A glycine set within a helix, leaving the backbone open to approach, is the most distinctive residue of this site on the DUF3572 domain-containing protein. The binder is an antibody Fv. All structures and outcomes described here are computational predictions, and none has been checked by experiment.

Target sequence: MQQETAETIALQALGWLAAQDELLPVFLGATGASEQDVRMRATEPEFLGAVLDFLMMDDAWVVGFCDAQGLKYETPMMARAALPGGAQMSWT

Starting Fv: VH: QVQLVQSGAEVKKPGASVKVSCKAFGYFPELYYIHWVRQAPGQGLEWVGWIILIKGRTNYAQKFQGRVTMTRDTSISTAYMELSRLRSDDTAVYYCARKDSSTGGFGIWGQGTMVTVSS VL: DIQMTQSPSSVSASVGDRVTIACRASESVYNYLNWYQQRPGKAPQLLIYAASSLQSGVPSRFSGSGSGTDFTLTINSLQPEDFATYYCQQYDEQTSTFGGGTKLEIK

Predicted starting complex, target first:
């Protein structure tokens, strides 16, 4: 997946989170960002990677997002891998 | 409250261009795609494309590639659709629309902009 | 782009009838298909999403079925207010495509 496509998917995820009660404030709190900061950082690939990391904390959120956007359920993980810090290996 | 408000009706001659606006209201409207859908009198719905307000990335239906340009102004949360080299069969109501977050369907529509192309 | 074929293009029916409208995609769209009702002079309204899920406020006489490439909208016990045009719509991450529409006329 190209990074530009991954950024677009992550923006869709941010919009989905903003429409869910209480999820956007939790995400912003976890990243130390204000709602005002989102306008400046929504185009930053590292911030967008963090959006996908948050989304993938709960399988029900992933399913809800993918169903709303017409995405395969593996798409958020593939998009994360194409963003900064996403290709990390989780080997012991 | 999410709302889409479009510019007024336009009358154009063949060969001209038209630019229709769609102002988005609600919480952080720049995060969302604005879709454009047109409908010729007595005819079906035809998807034209989308633009992401915050990034300006676009995707156009193949039929309109090369004639449509979508732009935006994030400072006023407004999307624009410009259609060039107009023909009489471009006469239609042009809608902007946005998906509902939970359903994936277009639950939010602008009021429509009638574009008439006549000699 | 995915092509959406809707049939029939029009149907005449009486109040109380059962009406079935078909929609076919040129390739699999999984269950990412919506149905809309459009009354004359108005913007479309969402009826069914995700092939079979009923939008809030839509009467239970409406139902959707299908997956992959073949989809059906069914109206049980047709009412006078159901006189409208119906559209299917596929959606994916990149595109959206409408069917050609089915005009429902009451005899």
């Amino acid at each position: 997946m190209q990074q530009e496509t991954a950024e677009t998917i992550a923006l869709q995820a941010l919009g989905w989170l903003a429409a869910q009660d209480e999820l956007l404030p939790v995400f912003l709190g976890a990243t130390g960002a204000s709602e005002q900061d989102v306008r400046m950082r929504a185009t930053e690939p590292e911030f967008l990677g963090a959006v996908l990391d948050f989304l993938m904390m709960d399988d029900a959120w992933v399913v809800g997002f993918c169903d709303a956007q017409g995405l395969k359920y593996e798409t958020p993980m593939m998009a994360r891998a194409a963003l900064p810090g996403g290709a990390q290996m989780s080997w012991t | 409250q999410v709302q889409l408000v479009q510019s007024g009706a336009e009358v154009k001659k063949p060969g001209a261009s038209v630019k229709v606006s769609c102002k988005a209201f609600g919480y952080f409207p720049e995060l969302y795609y604005i879709h454009w859908v047109r409908q010729a009198p007595g005819q079906g719905l035809e998807w034209v494309g989308w633009i992401i307000l915050i990034k300006g990335r676009t995707n156009y239906a193949q039929k309109f590639q090369g004639r449509v340009t979508m732009t935006r102004d994030t400072s006023i949360s407004t999307a624009y659709m410009e259609l060039s080299r107009l023909r009489s069969d471009d006469t239609a109501v042009y809608y902007c629309a946005r998906k509902d977050s939970s359903t994936g369907g277009f639950g939010i529509w602008g009021q429509g902009t009638m574009v008439t192309v006549s000699s | 782009d995915i092509q959406m074929t809707q049939s029939p293009s029009s149907v005449s029916a009486s109040v109380g009838d059962r009406v079935t409208i078909a929609c076919r995609a040129s390739e699999s769209v999984y269950n990412y298909l919506n149905w809309y009702q459009q009354r004359p002079g108005k913007a479309p309204q969402l009826l069914i999403y995700a092939a079979s899920s009923l939008q809030s406020g839509v009467p239970s006489r409406f139902s959707g079925s299908g997956s992959g490439t073949d989809f059906t909208l069914t109206i049980n016990s047709l009412q006078p207010e159901d006189f409208a045009t119906y559209y299917c719509q596929q959606y994916d991450e990149q595109t959206s495509t409408f069917g050609g529409g089915t005009k429902l006329e009451i005899k």

Binder residues carry the prefix HC (heavy chain) or LC (light chain), and unprefixed residues belong to the target. Numbering is sequential along each chain and follows no antibody scheme. Initially, the HC covers that glycine, G15, and helical surfaces around L11 and R39, while the LC meets the stretch from D67 to K72.

## Variant 1: HC 27 and 30

HC Y27->F with HC E30->Q is predicted to be deleterious. Phenylalanine lacks the hydroxyl that bonds to E35 and also leaves A18 and L24, while glutamine gives up the salt bridge to R39. Either polar loss could be responsible.

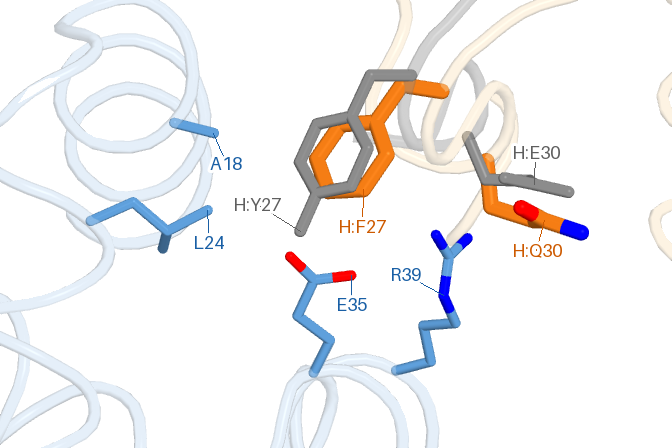
HC Y27->F and HC E30->Q near A18, L24, E35 and R39, with old side chains gray, new ones orange and target residues blue. The close-ups each come from a single predicted structure, whose polar contacts are dashed; the text follows the consensus of the predictions, so the two can differ.

## Variant 2: HC 99

HC K99->Q underperforms the starting design in silico. Both side chains only graze A68 and Q69, so local contacts offer no explanation, although HC Y27 loses packing elsewhere.

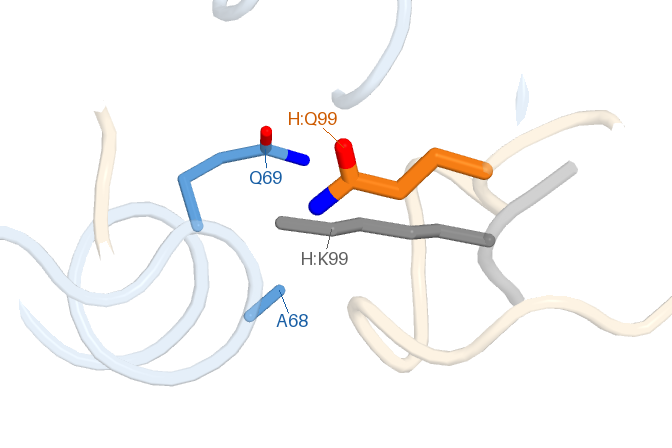
HC K99->Q beside A68 and Q69.

## Variant 3: HC 104 and LC 30

With HC G104->Q and LC Y30->W, the Fv is less likely to bind, by the model. Glutamine adds packing against D67 and A68, but tryptophan abandons the tyrosine's contact with K72. That loss, or reduced loop flexibility without glycine, may outweigh the gain.

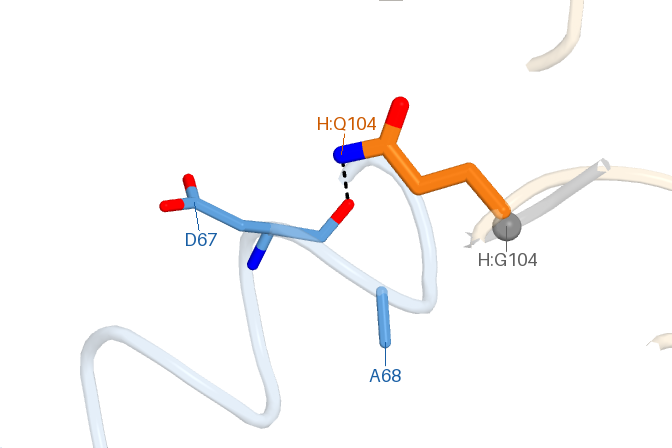
HC G104->Q beside D67 and A68.

## Variant 4: HC 32 and 101

The pair HC Y32->H and HC S101->T is predicted to be neutral. Histidine still covers G15 but drops the hydrogen bond to its backbone. Threonine engages W16 and A19 more closely than serine, perhaps compensating. Neither mutation is kept.

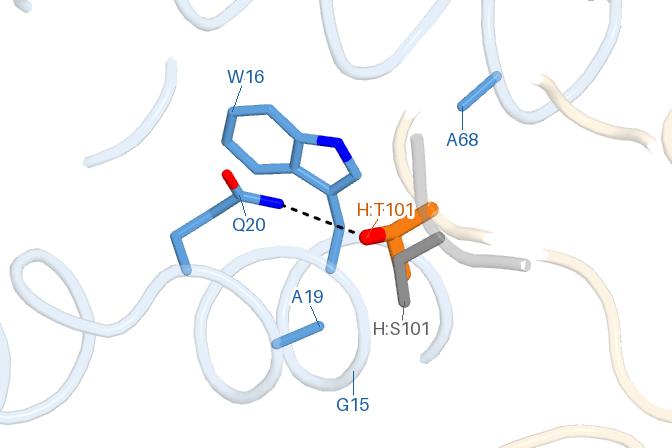
HC S101->T among G15, W16, A19 and A68.

## Variant 5: HC 55 and LC 31

Combining HC K55->L with LC N31->K outperforms the starting design in silico. Leucine forfeits a salt bridge to E7 but keeps L11 and adds T43, neighbours suited to a nonpolar side chain. LC K31 pairs with the acidic D67, where asparagine had no stable partner. Their contributions cannot be separated, and both enter the current lead.

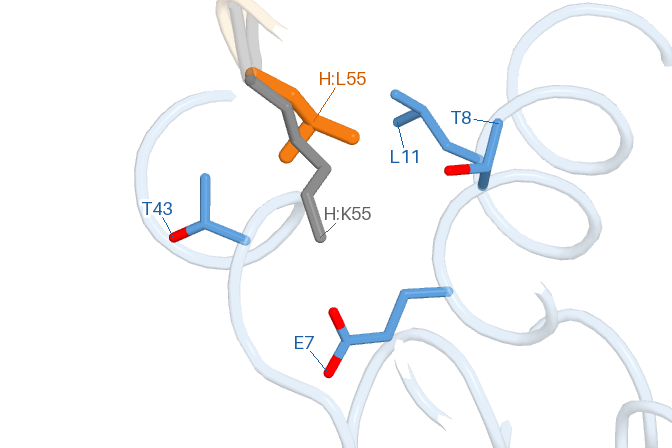
HC K55->L near E7, T8, L11 and T43.

## Variant 6: HC 101 and LC 91

HC S101->A plus LC Y91->K is predicted to be deleterious relative to the current lead. HC 101 stays marginal, whereas LC 91 loses its hydrogen bond to the D67 backbone and its packing against Q69 and G70. A flexible lysine probably replaces the flat ring poorly.

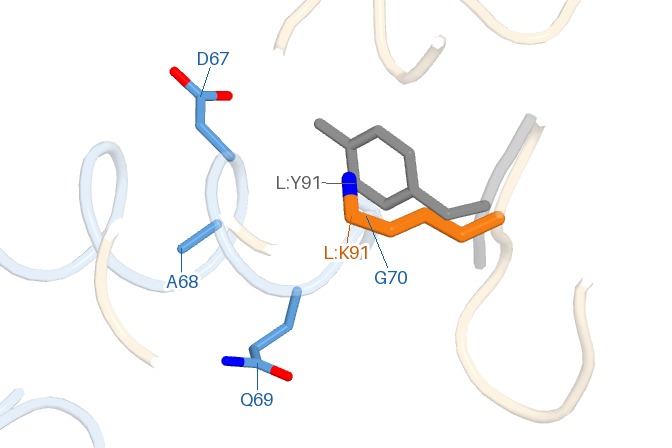
LC Y91->K beside D67, A68, Q69 and G70.

## Variant 7: HC 99 and LC 31

HC K99->T and LC K31->F make binding far less likely, by the model. Threonine loses a glancing contact with A68 and Q69, and phenylalanine replaces the D67 salt bridge with packing. A nonpolar ring against a carboxylate may be costly, as may another replacement of HC K99.

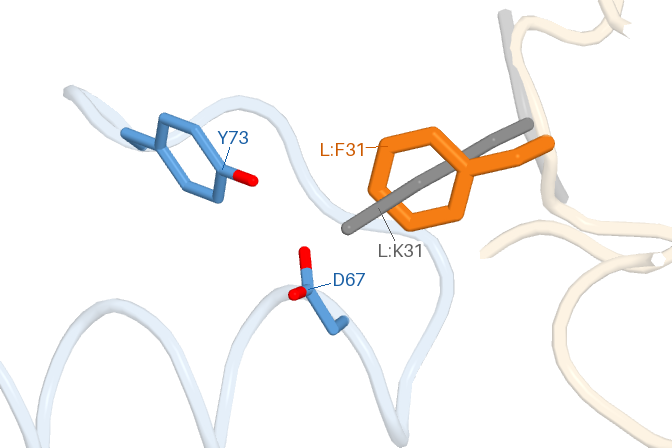
LC K31->F near D67 and Y73.

## Variant 8: HC 28 and LC 92

The variant carrying HC F28->R and LC D92->G underperforms severely in silico. The phenylalanine lies against L24, E35, V38 and R39; arginine retains only R39, bringing two positive charges together. LC 92 is peripheral before and after, so repulsion and lost packing at HC 28 seem the likelier causes.

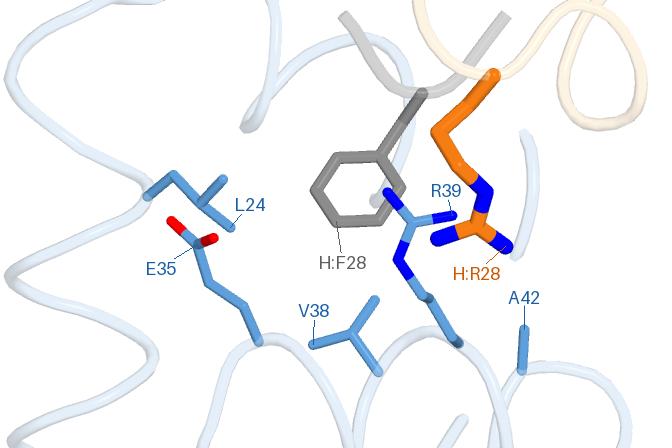
HC F28->R among L24, E35, V38 and R39.

## Variant 9: HC 31

On its own, HC L31->H is predicted to be deleterious. Histidine keeps V38 but exchanges L14 and G15 for L11, A42 and a backbone hydrogen bond to Q12. HC Y32 also loses its bond to G15. This largely nonpolar patch appears to suit leucine better than a polar ring.

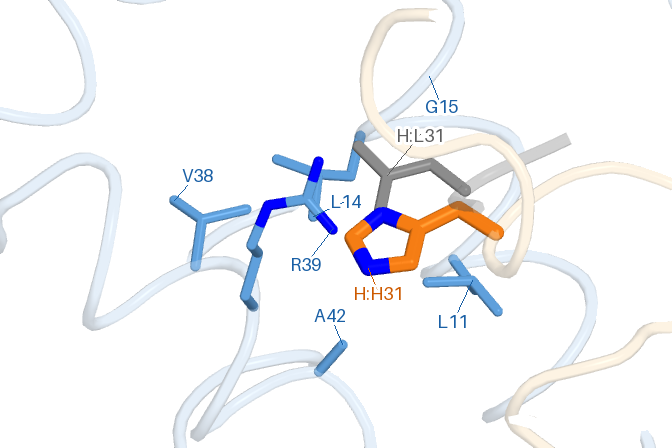
HC L31->H among L11, L14, G15, V38 and A42.

## Variant 10: LC 92

LC D92->Y is predicted to be beneficial and joins the current lead. Aspartate merely skirts Q69 and G70, whereas tyrosine rests against K72, plausibly because a ring suits the lysine's long aliphatic stem. LC Y30 also shifts from Y73 to K72, and LC Q94 gains a hydrogen bond to Q12.

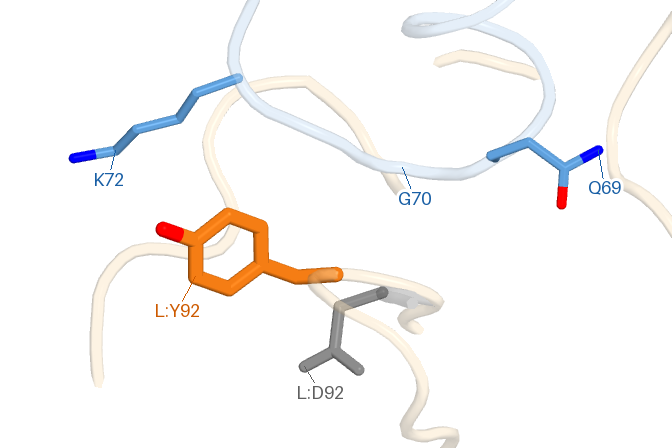
LC D92->Y near Q69, G70 and K72.

## Variant 11: HC 54 and LC 30

Together, HC I54->D and LC Y30->N underperform in silico. Isoleucine's contacts with L11 and R39 disappear, as do tyrosine's packing and hydrogen bond with K72. Neither short polar replacement finds a lasting partner, suggesting that one or both positions need nonpolar bulk.

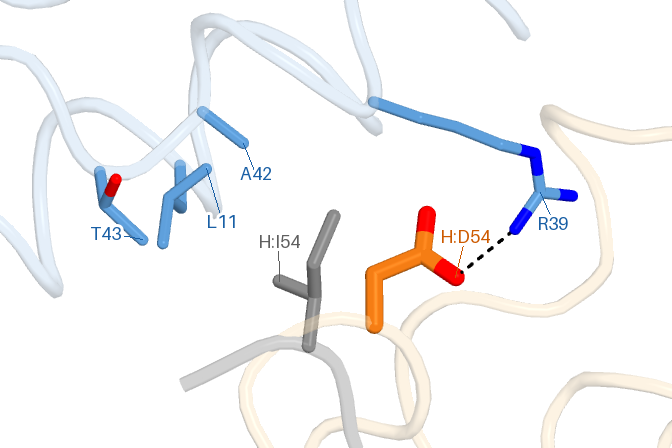
HC I54->D near L11, R39, A42 and T43.

## Variant 12: HC 32

HC Y32->I leaves the Fv less likely to bind, by the model. Isoleucine neither covers G15 nor bonds to its backbone. Since histidine preserves the packing in the neutral variant 4, a flat ring over this glycine may matter more than the bond.

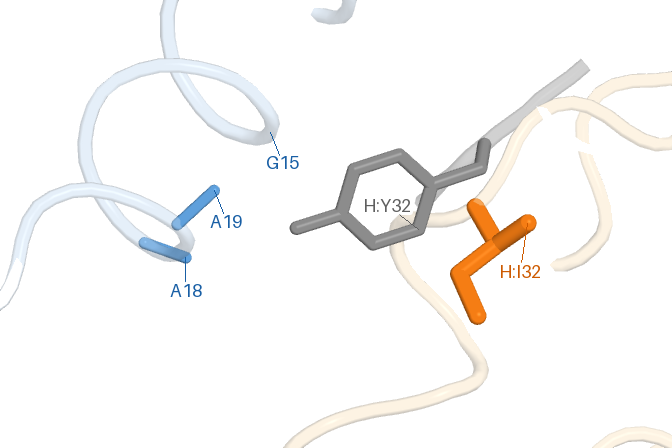
HC Y32->I beside G15, A18 and A19.

## Variant 13: HC 33 and LC 31

HC Y33->A with the reversion LC K31->N outperforms the current lead in silico, and both are carried forward. Alanine relinquishes T8 and Q12, while asparagine gives up the D67 salt bridge and a hydrogen bond to Y73. These losses do not explain the gain. Neighbours may settle better, since HC I52 now reaches Q12, HC R57 bonds to T8 and LC Q94 meets L71.

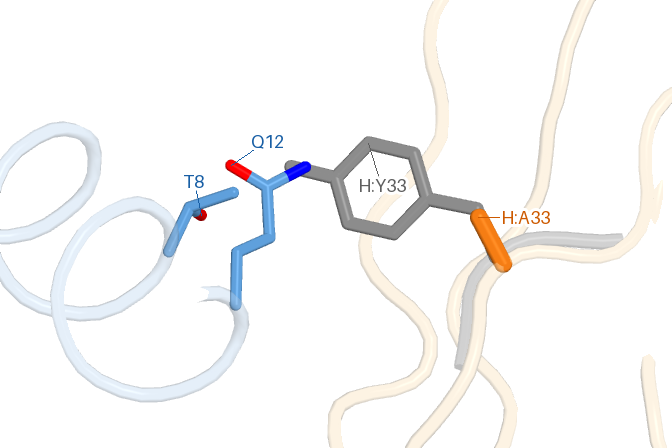
HC Y33->A beside T8 and Q12.

## Variant 14: LC 91

LC Y91->F is predicted to be neutral and is not adopted. The hydrogen bond to the D67 backbone goes, but the ring stays against Q69 and G70. Read alongside variant 6, this suggests that the ring matters more than its hydroxyl.

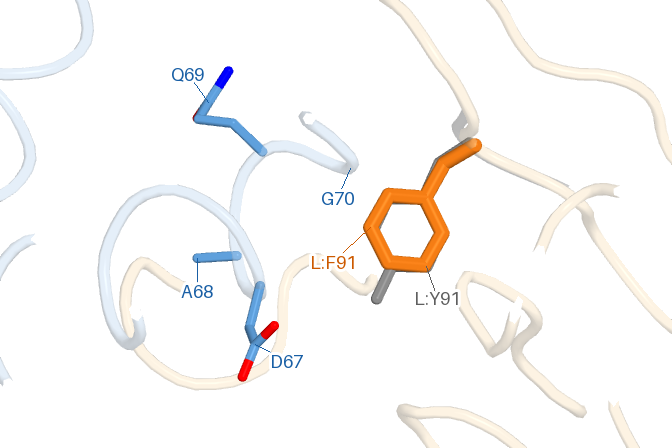
LC Y91->F beside D67, A68, Q69 and G70.

## Variant 15: HC 28 and 57

With HC F28->M and HC R57->Y, binding is about as likely, by the model, and the current lead stands. Methionine keeps V38 and trades R39 for E35. Tyrosine stays against E4, replacing hydrogen bonds to the E4 backbone and T8 with one to E7. Both may be roughly even exchanges.

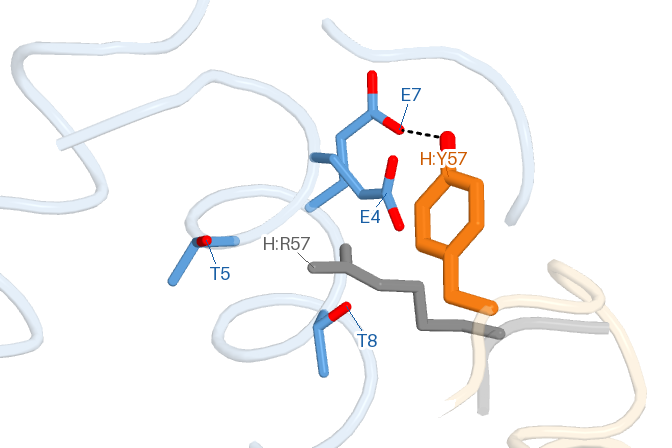
HC R57->Y near E4, T5, E7 and T8.

## Variant 16: HC 31 and 102

HC L31->N with HC S102->G is predicted to be strongly deleterious. Beforehand, leucine sits against L14 and G15 and serine only brushes A68; afterwards, the Fv cannot be placed reliably, so its contacts are unknown. A polar residue at HC 31 is a plausible cause, echoing variant 9, though the glycine may contribute.

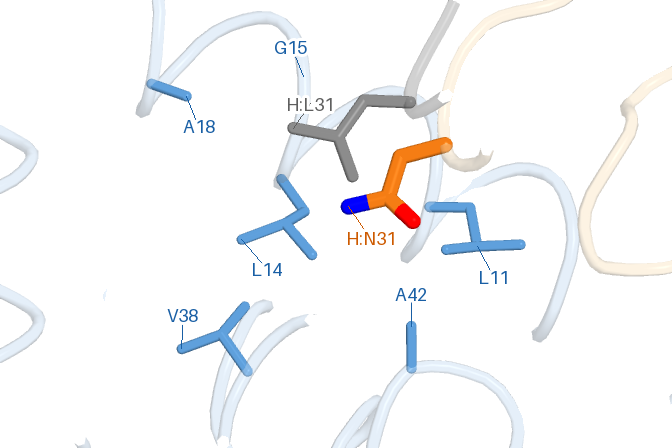
HC L31->N with L11, L14, G15 and V38.

## Variant 17: HC 28

HC F28->L performs much like the current lead in silico and is not retained. Leucine loses V38 but stays against R39. As with methionine, a different hydrophobic side chain seems acceptable here.

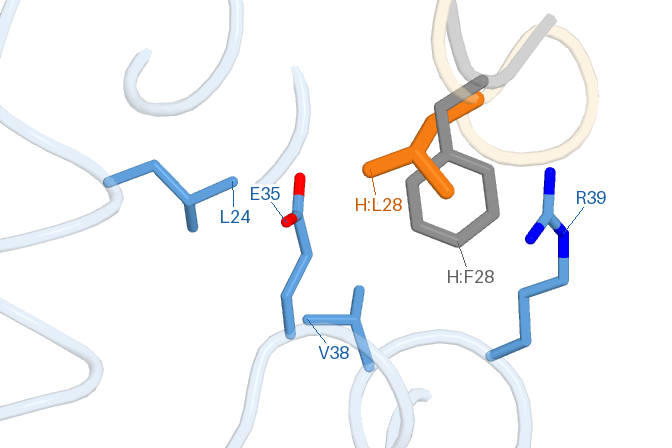
HC F28->L among L24, E35, V38 and R39.

## Variant 18: LC 93 and 94

The combination of LC E93->W and LC Q94->I is predicted to be neutral. Tryptophan preserves the main-chain hydrogen bond with G70 and adds packing against T5, I9, L71 and T75. Isoleucine loses the glutamine's Q12 bond and L71 contact, and two LC bonds to D67 also lapse. Gains and losses may cancel, and neither mutation is kept.

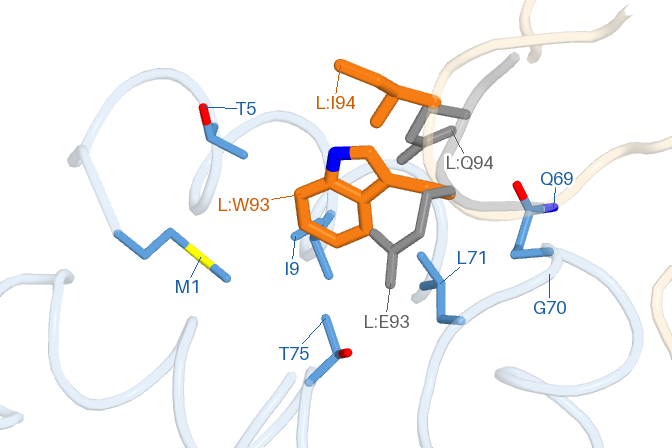
LC E93->W and LC Q94->I near T5, I9, G70, L71 and T75.

## The resulting design

The best design overall is variant 13, which is far more likely to bind than the starting Fv, by the model. It carries HC Y33->A, HC K55->L and LC D92->Y, with LC 31 back to asparagine.

Final Fv: VH: QVQLVQSGAEVKKPGASVKVSCKAFGYFPELYAIHWVRQAPGQGLEWVGWIILILGRTNYAQKFQGRVTMTRDTSISTAYMELSRLRSDDTAVYYCARKDSSTGGFGIWGQGTMVTVSS VL: DIQMTQSPSSVSASVGDRVTIACRASESVYNYLNWYQQRPGKAPQLLIYAASSLQSGVPSRFSGSGSGTDFTLTINSLQPEDFATYYCQQYYEQTSTFGGGTKLEIK

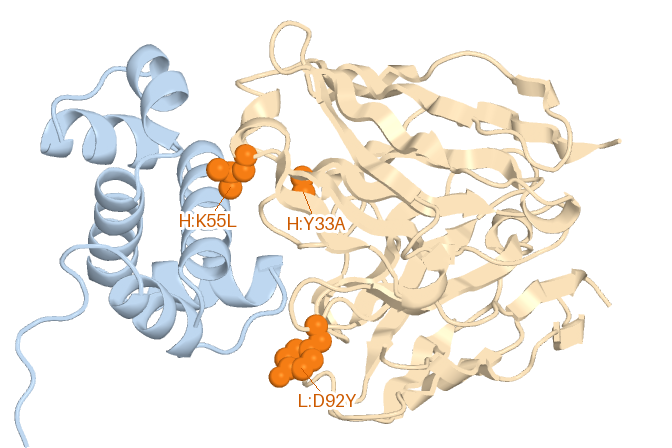
The final complex, with the target pale blue, the binder pale orange and side chains that differ from the start as orange spheres.

On the target's helices, the predictions favor leucine at HC 31 against L14 and G15, a ring at HC 32 over G15, and aliphatic residues at HC 54 and HC 55 around L11. HC 28 accepts several hydrophobic side chains, flanked by HC Y27 and HC E30 as polar partners for E35 and R39. Along D67 to K72, they favor aromatic residues, with tyrosine or phenylalanine at LC 91 and tyrosines at LC 30 and LC 92. HC 33 can be small, and salt bridges to E7 and D67 appear dispensable.

Although several of these inferences rest on paired mutations, the predictions argue against positive charge beside R39, polar residues at HC 31 or HC 54, phenylalanine at LC 31 against D67, and replacement of HC K99.